# Substitutions in a minibinder against a Paraburkholderia Nudix hydrolase domain

The target was a Nudix hydrolase domain-containing protein from Paraburkholderia. Its site combined exposed β-strands with a neighbouring helix, and the binder was a helical protein of 83 residues.

Target sequence: MAMKHRATVICHEAGHVLLVARTLSRWALPGGRVKPGETLRDAALRELREETSLQAMNVTYLFQFGGIRTRHYVFVATLPGDAIPKPANEIERCGWFPVSRIASLPASVSTRGIVQLMGHAMGALKRPHEGMRAARRRLRKQNAGTLGAYEHAPTRKRGHAAKRGKRTLR

Starting binder: DKTLEELEKELDRLAEELIDELNENYKKGLISKKSYDQYSEVVKNYKEIKKSGKAEKEQYEQFIPIFNGIKPLIKKEVKKKKQ

Predicted complex (target, then binder):
């Protein structure tokens, strides 16, 4: 089976990283394959927008990361100060997760490896005039809009966005 | 708030420190080829952006914490190999 080439995007702030999930899928960094005539940088920008509704100001290439059948070209995004992620297209959910949680999240192997590699670096970035606690509170509020009560539901929670009234909702 | 030139001076210093540490520890067998290649690529990409003459302040601001985050990862790997 041929090696797949994927543009993969890190969005991070206040020790948190942005992850996306398709229905019944593990959490992953935003990203996807390059289209014909498209650069990896343009694919990174496009996939971030298509999956999270975010329009990054820029993406900066960092390194390649090898997965089992996929080679990730890893970029870090610079986001505008008012950026609010919203799941789009095939993405059912997106949210900000503390980097320290990546080991316990049901994340893809490549996503776990990339986030663990960069985790120490991701803790420092924040807005110039915003304290770390305020930044984390803002990100948690954004999660409420994209994750809802799912992550914090009582013991009956099981990734059940699709179980409302026993039919799929989108 | 740092200027582009101030950020570049800091990044140049951090990059030189990282390259020296990577080369030394890799020669001694204290970090893997995978780690050496991975961390070296980050430094190389910073240098390519600087060489382009088109570096943006925001790009440099991303590299500062990345370089500082790599240092403890190298030290952790070196410590494990010595055990």
């Amino acid at each position: 089976m041929a090696m797949k080439h994927r543009a993969t995007v890190i969005c991070h702030e206040a020790g948190h990283v942005l992850l996306v999930a398709r229905t019944l899928s593990r959490w992953a960094l935003p990203g996807g394959r390059v289209k014909p005539g498209e650069t990896l940088r343009d694919a990174a920008l496009r996939e971030l927008r298509e999956e999270t509704s975010l329009q990054a100001m820029n993406v900066t290439y960092l390194f390649q990361f090898g997965g089992i059948r996929t080679r990730h070209y890893v970029f870090v995004a610079t986001l505008p100060g008012d950026a609010i992620p919203k799941p789009a297209n095939e993405i059912e959910r997106c949210g900000w997760f503390p980097v320290s949680r990546i080991a316990s999240l049901p994340a893809s192997v490549s996503t776990r490896g990339i986030v663990q590699l960069m985790g120490h670096a991701m803790g420092a970035l924040k807005r110039p005039h915003e304290g770390m606690r305020a930044a984390r509170r803002r990100l948690r509020k954004q999660n409420a809009g994209t994750l809802g009560a799912y992550e914090h539901a009582p013991t009956r929670k099981r990734g059940h966005a699709a179980k409302r009234g026993k039919r799929t909702l989108r | 708030d740092k200027t582009l030139e101030e950020l570049e001076k800091e990044l140049d210093r951090l990059a030189e420190e990282l390259i020296d540490e990577l080369n030394e520890n890799y020669k001694k067998g204290l970090i893997s080829k995978k780690s050496y290649d991975q961390y070296s690529e980050v430094v190389k990409n910073y240098k390519e952006i600087k060489k382009s003459g088109k570096a943006e302040k925001e790009q440099y601001e991303q590299f500062i914490p990345i370089f500082n985050g790599i240092k403890p990862l190298i030290k952790k790997e070196v410590k494990k190999k010595k055990q």

At the outset, binder helix 2 lay against target strand residues Tyr61 to Gln64 and reached the target helix at Leu117. Binder helix 3 spanned both elements, from target Thr60, Leu62 and Val76 to Leu117, Met118 and Ala121.

Every structure and outcome here was computed, and none was measured in an experiment. Each mutant carried substitutions in the binder and was compared with the running best, initially the starting design.

## Aspartate at 41, asparagine at 59, glutamate at 62

With aspartate in place of Glu41, asparagine in place of Gln59 and glutamate in place of Gln62, the mutant scored far below the start. No reliable pose emerged. Glu41, on helix 2, had hydrogen-bonded to target Tyr61 and the Gln64 backbone, while Gln62, on helix 3, had bonded to target His12 and the Ala77 backbone. Shortening the former or removing the latter's hydrogen-bond donor could have disrupted these links, but the effects were not separated.

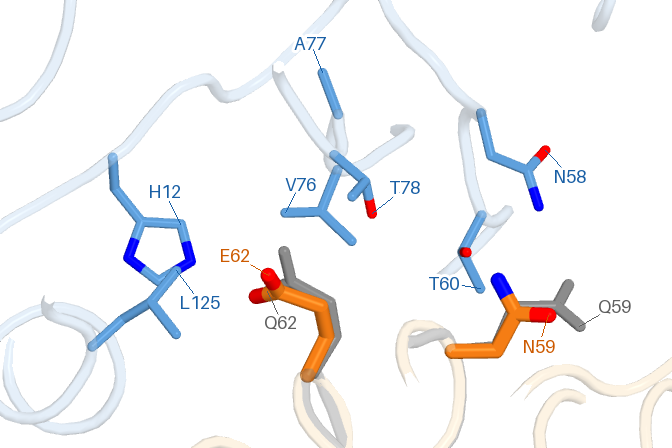
Glutamate in place of Gln62 and asparagine in place of Gln59, overlaid on the earlier pose near target His12, Thr60 and Val76, with old side chains gray, new ones orange and target residues blue. Only one of the repeated predictions is pictured each time, with dashes for its possible hydrogen bonds; a bond that most other predictions lack is treated as absent in the text.

## Methionine at 59

Methionine in place of Gln59 had a negative predicted effect, and the complex could not be modelled with confidence. This helix 3 glutamine had only grazed target Asn58 and Thr60, so its contacts did not explain the loss, although a greasy side chain may suit that polar patch poorly.

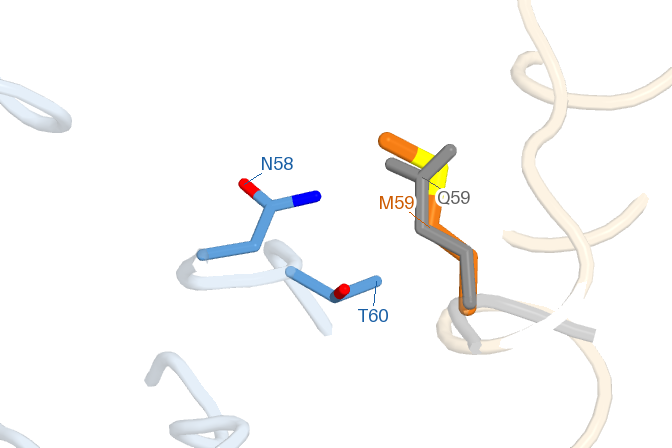
Methionine in place of Gln59, beside target Asn58 and Thr60.

## Leucine at 66, glutamate at 76

Leucine in place of Ile66, together with glutamate in place of Lys76, ranked higher and became the running best. Both sat on helix 3. Isoleucine had rested against target Leu62, Met118 and Ala121, whereas leucine met Phe63 and Met118. Branching farther from the backbone, it may have fitted better between the target's strand and helix. Position 76 made no lasting contact in either form, though its charge reversal could have contributed.

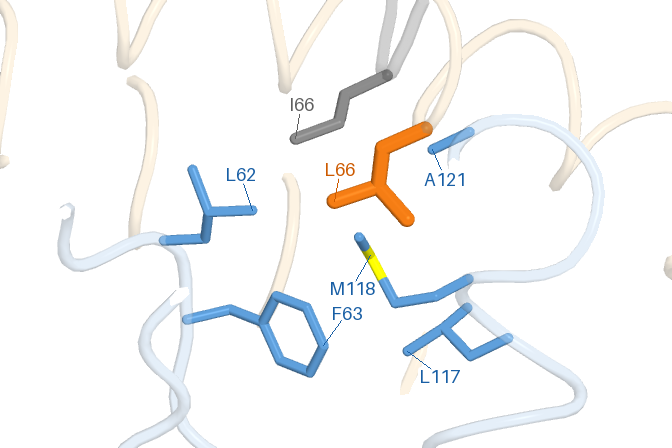
Leucine in place of Ile66, among target Leu62, Phe63, Leu117, Met118 and Ala121.

## Alanine at 11

Alanine in place of Leu11 underperformed in silico. Neither residue made steady contact with the target from helix 1, yet binder Asn45 and Leu66 both lost their packing against target Phe63, while some polar contacts returned elsewhere. The leucine may have supported the binder's own core and so helped position the interface helices.

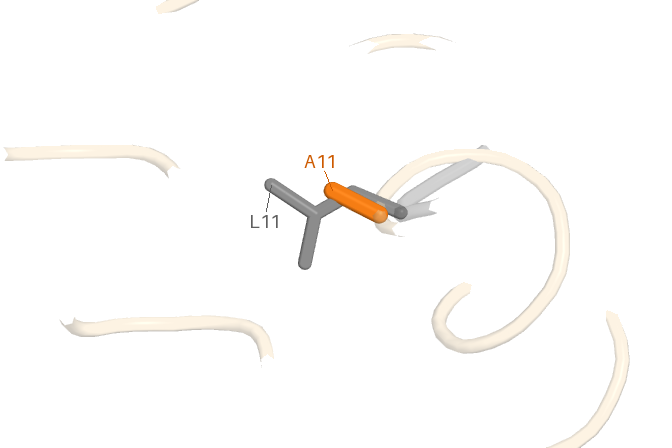
Alanine in place of Leu11, with the old binder overlaid on the new pose and no target residue close enough to draw.

## Phenylalanine at 39, tyrosine at 58, valine at 62

The predicted effect was negative for phenylalanine in place of Tyr39, tyrosine in place of Glu58 and valine in place of Gln62. Phe39 kept the helix 2 contact with target Leu117, and Tyr58 gained a hydrogen bond to target Asn58. The shorter Val62 still touched target Val76 but no longer reached Leu62. Binder contacts with target Phe65 and Ala121 also lapsed, so lost packing may have outweighed the new bond.

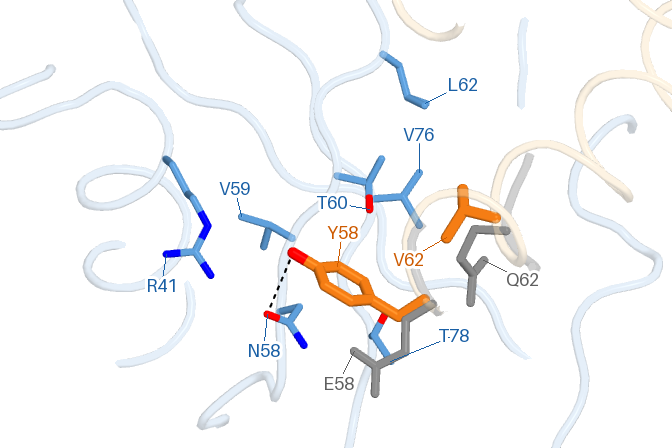
Valine in place of Gln62 and tyrosine in place of Glu58, near target Asn58, Thr60, Leu62 and Val76, with the old binder overlaid on the new pose.

## Asparagine at 62, tryptophan at 65

A mutant with asparagine in place of Gln62 and tryptophan in place of Pro65 ranked far lower, with no dependable pose. On helix 3, the glutamine had lain across target Leu62 and Val76, and the proline against Ala121. Asparagine may have fallen short, or tryptophan may have been too bulky so close to the target helix.

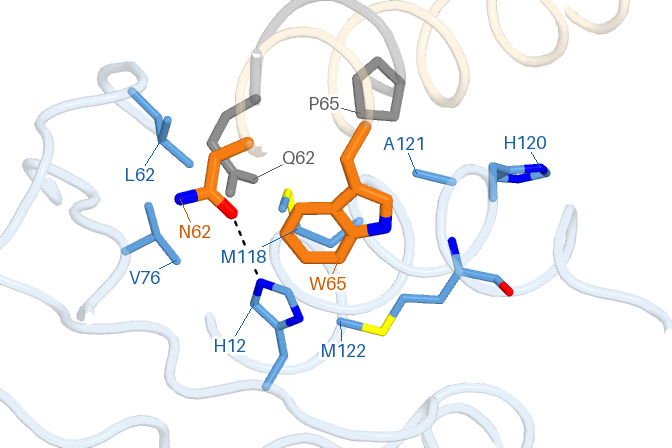
Tryptophan in place of Pro65 and asparagine in place of Gln62, near target Leu62, Val76, Met118 and Ala121.

## Aspartate at 56, isoleucine at 66

Aspartate in place of Glu56, combined with isoleucine in place of Leu66, was predicted to diminish binding. Position 56, in a loop, only brushed target Asn58 before and after. Isoleucine resumed its original contacts with target Leu62, Met118 and Ala121 and gave up Phe63. This supported a preference for leucine, although both comparisons included a second substitution.

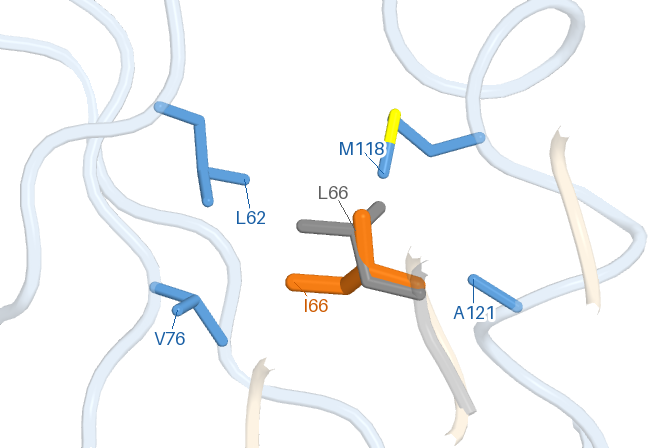
Isoleucine in place of Leu66, near target Leu62, Met118 and Ala121, with the old binder overlaid on the new pose.

## Serine at 45

Serine in place of Asn45 scored far above the running best and was carried forward. This helix 2 position faced the target strand, where asparagine had leaned on Phe63. Serine kept that contact and added a hydrogen bond to the backbone of target Leu62, while binder Glu58 gained one to target Thr60. A small hydroxyl side chain probably let the helix settle against the strand while satisfying an exposed backbone group.

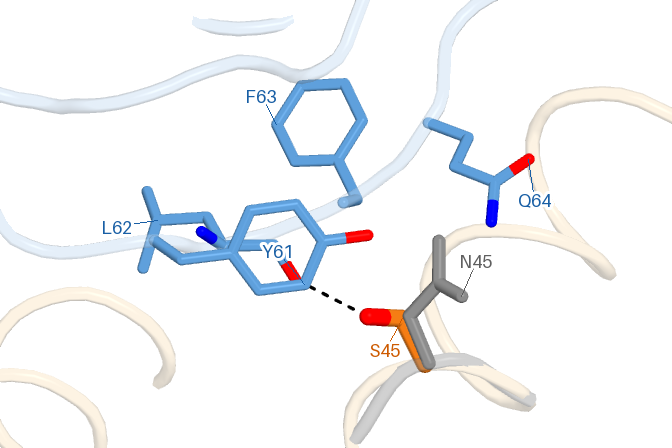
Serine in place of Asn45, beside target Tyr61, Leu62, Phe63 and Gln64.

## Alanine at 42, arginine at 58, histidine at 59

Alanine in place of Val42, arginine in place of Glu58 and histidine in place of Gln59 had a strongly negative predicted effect. The binder adopted a different pose. Valine's packing on target Phe63 was gone, as were the hydrogen bonds from Glu58 to target Asn58 and Thr60 and from Gln59 to the target Tyr61 backbone. Arg58 instead formed a salt bridge with target Glu13, and His59 lay against target Met57 and Thr78. These new contacts apparently could not replace the original arrangement.

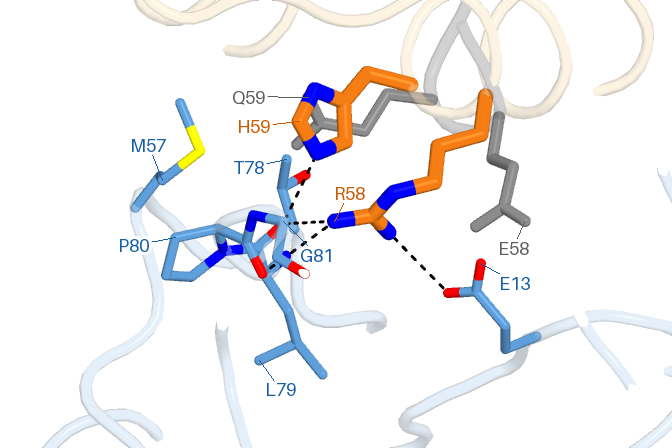
Arginine in place of Glu58 and histidine in place of Gln59, near target Glu13, Met57, Thr78 and Leu79, with the old binder overlaid on the new pose.

## Arginine at 81

Arginine in place of Lys81 was neutral in silico and was not kept. The substitution preserved the charge near the end of helix 3, where neither side chain engaged the target consistently.

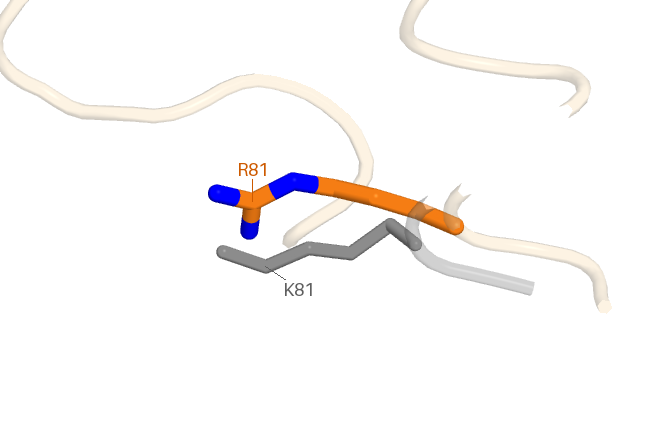
Arginine in place of Lys81, with no target residue near enough to be shown.

## Tryptophan at 63

With tryptophan in place of binder Phe63, the mutant ranked about level with the running best, which stayed unchanged. Both rings reached from helix 3 to target Leu62, and tryptophan also hydrogen-bonded to that residue's backbone. Binder Ser45 switched its bond from there to the target Gln64 backbone, and binder Glu41 gained a salt bridge with target Arg71. The larger ring seemed to be accommodated without net benefit.

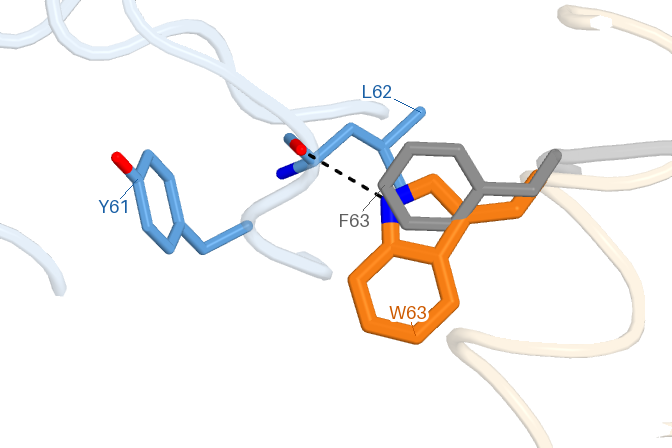
Tryptophan in place of binder Phe63, beside target Tyr61 and Leu62.

## Histidine at 45

Histidine in place of Ser45 was predicted to diminish binding sharply. Serine's contact with target Phe63 and its bond to the target Leu62 backbone both disappeared, leaving the ring against target Tyr61. Together with the asparagine result, this suggested that there was little room between helix 2 and the strand.

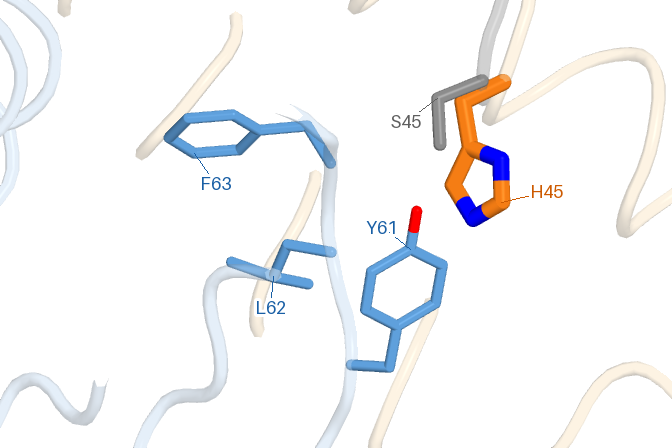
Histidine in place of Ser45, beside target Tyr61, Leu62 and Phe63.

## Histidine at 38, leucine at 63, lysine at 72

Histidine in place of Gln38, leucine in place of binder Phe63 and lysine in place of Pro72 outperformed the running best in silico, and all were retained. His38, on helix 2, kept glutamine's packing on target Phe65 but not its bond to the Gln64 backbone. Leu63 still covered target Leu62. Lys72 reached target His120, which proline had not, and removing a proline may also have steadied helix 3.

Binder Glu41 gained contact with target Phe65, a bond to the Gly66 backbone and a salt bridge with Arg71, while binder Ser45 traded its bond to the target Leu62 backbone for one to that of Gln64. The gain could not be assigned to any single substitution.

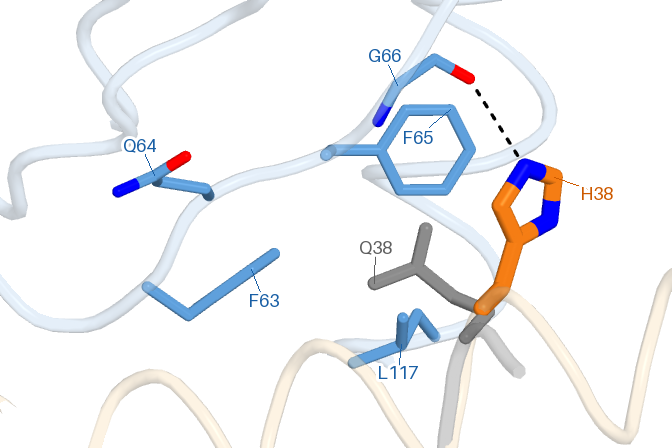
Histidine in place of Gln38, near target Phe63, Gln64, Phe65 and Gly66.

## Arginine at 39, phenylalanine at 66

Arginine in place of Tyr39 with phenylalanine in place of Leu66 scored below the running best. Arginine scarcely met target Leu117, where tyrosine had packed. Phenylalanine kept target Phe63, Leu117 and Met118 and added Ile10 and Leu62, but lost Ala121. Binder Leu73 and Glu76 also parted from target His120. The ring may have pushed helix 3 outward, or the charged arginine may have been a poor cover for target Leu117.

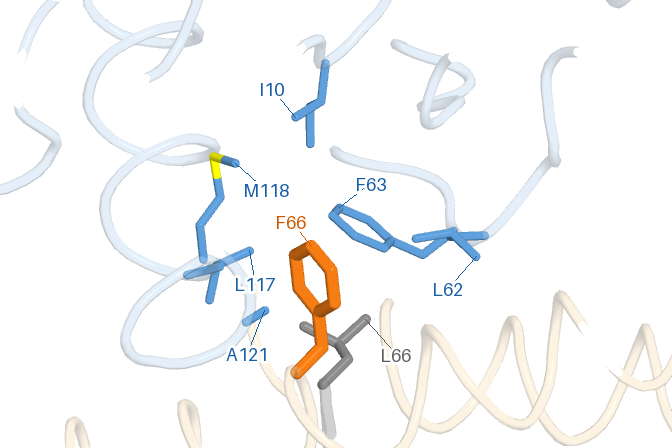
Phenylalanine in place of Leu66, among target Ile10, Leu62, Phe63, Leu117, Met118 and Ala121.

## Tyrosine at 34, aspartate at 45, aspartate at 69

Tyrosine in place of Lys34, aspartate in place of Ser45 and aspartate in place of Gly69 underperformed badly in silico. The pose became uncertain. Lys34, on helix 2, had made no steady contact, and Gly69, on helix 3, had only skimmed target His120. Aspartate at 45 was the likeliest cause, since it would put a charge against target Phe63 and the strand backbone, but crowding at 69 was also possible.

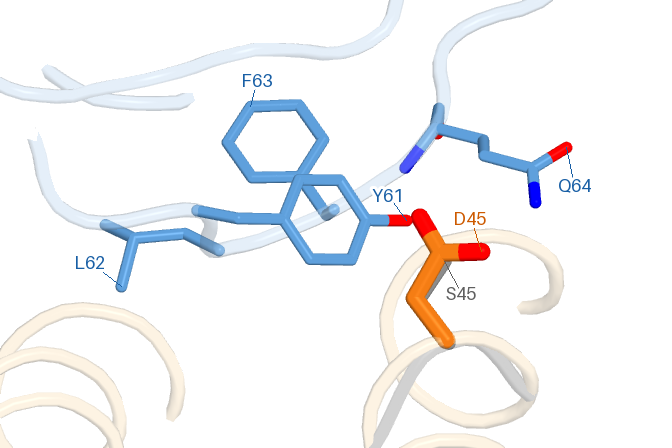
Aspartate in place of Ser45, overlaid on the earlier pose beside target Tyr61, Leu62, Phe63 and Gln64.

## Isoleucine at 39, lysine at 66, isoleucine at 73

The mutant with isoleucine in place of Tyr39, lysine in place of Leu66 and isoleucine in place of Leu73 ranked far lower. It yielded no trustworthy pose. All the original side chains had touched target Leu117, and Leu66 had also nestled against target Phe63, Met118 and Ala121. Burying a lysine there would probably be costly, though the isoleucines may have disturbed packing too.

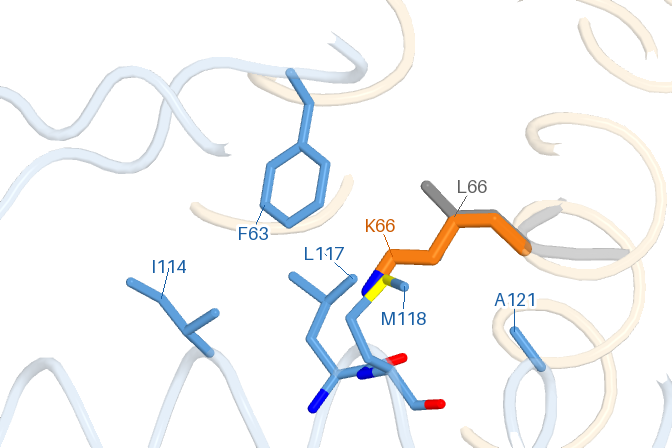
Lysine in place of Leu66, overlaid on the earlier pose among target Phe63, Ile114, Leu117, Met118 and Ala121.

## The final design and what the target favored

The best design overall carried His38, Ser45, Leu63, Leu66, Lys72 and Glu76. It ranked far higher than the start, with a confidently predicted interface.

Final binder: DKTLEELEKELDRLAEELIDELNENYKKGLISKKSYDHYSEVVKSYKEIKKSGKAEKEQYEQLIPLFNGIKKLIKEEVKKKKQ

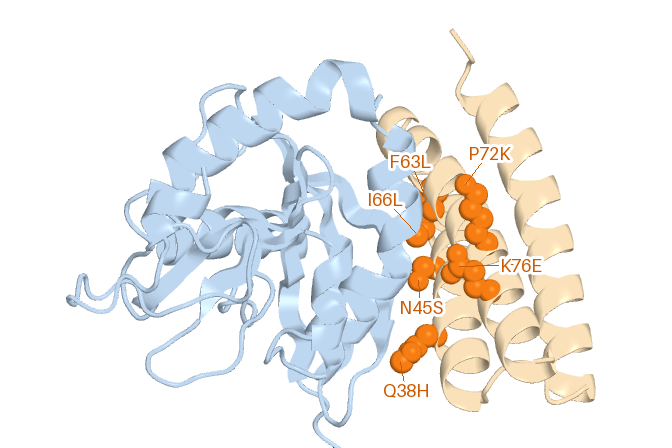
The whole final complex, with the target pale blue, the binder pale orange and side chains that differ from the start as orange spheres.

The predictions favored a hydrophobic center, with binder Leu66 set among target Phe63, Leu117, Met118 and Ala121. Binder Tyr39, Val42, Ile70 and Leu73 surrounded target Leu117, and binder Pro65 lay against target Ala121 and Leu125. Binder position 63 accepted aromatic or aliphatic cover for target Leu62. The clearest single preference was at binder position 45, for a small, uncharged side chain able to hydrogen-bond to the strand backbone.

Around that center, the favored design kept long polar side chains: binder Glu41 toward target Arg71, Glu58 and Gln59 toward target Asn58 and Thr60, Gln62 across target Leu62 and Val76, and Lys72 and Glu76 toward target His120.

Single substitutions argued against histidine at binder position 45, methionine at 59 and trimming the leucine at 11. Combined substitutions argued more tentatively against charge at 45 or 66, large rings at 65 or 66, and replacing Tyr39 or Gln62. Extra contacts alone did not ensure a higher rank, and the predictions favored side chains that fitted while preserving the packing across both the target's strand and its helix.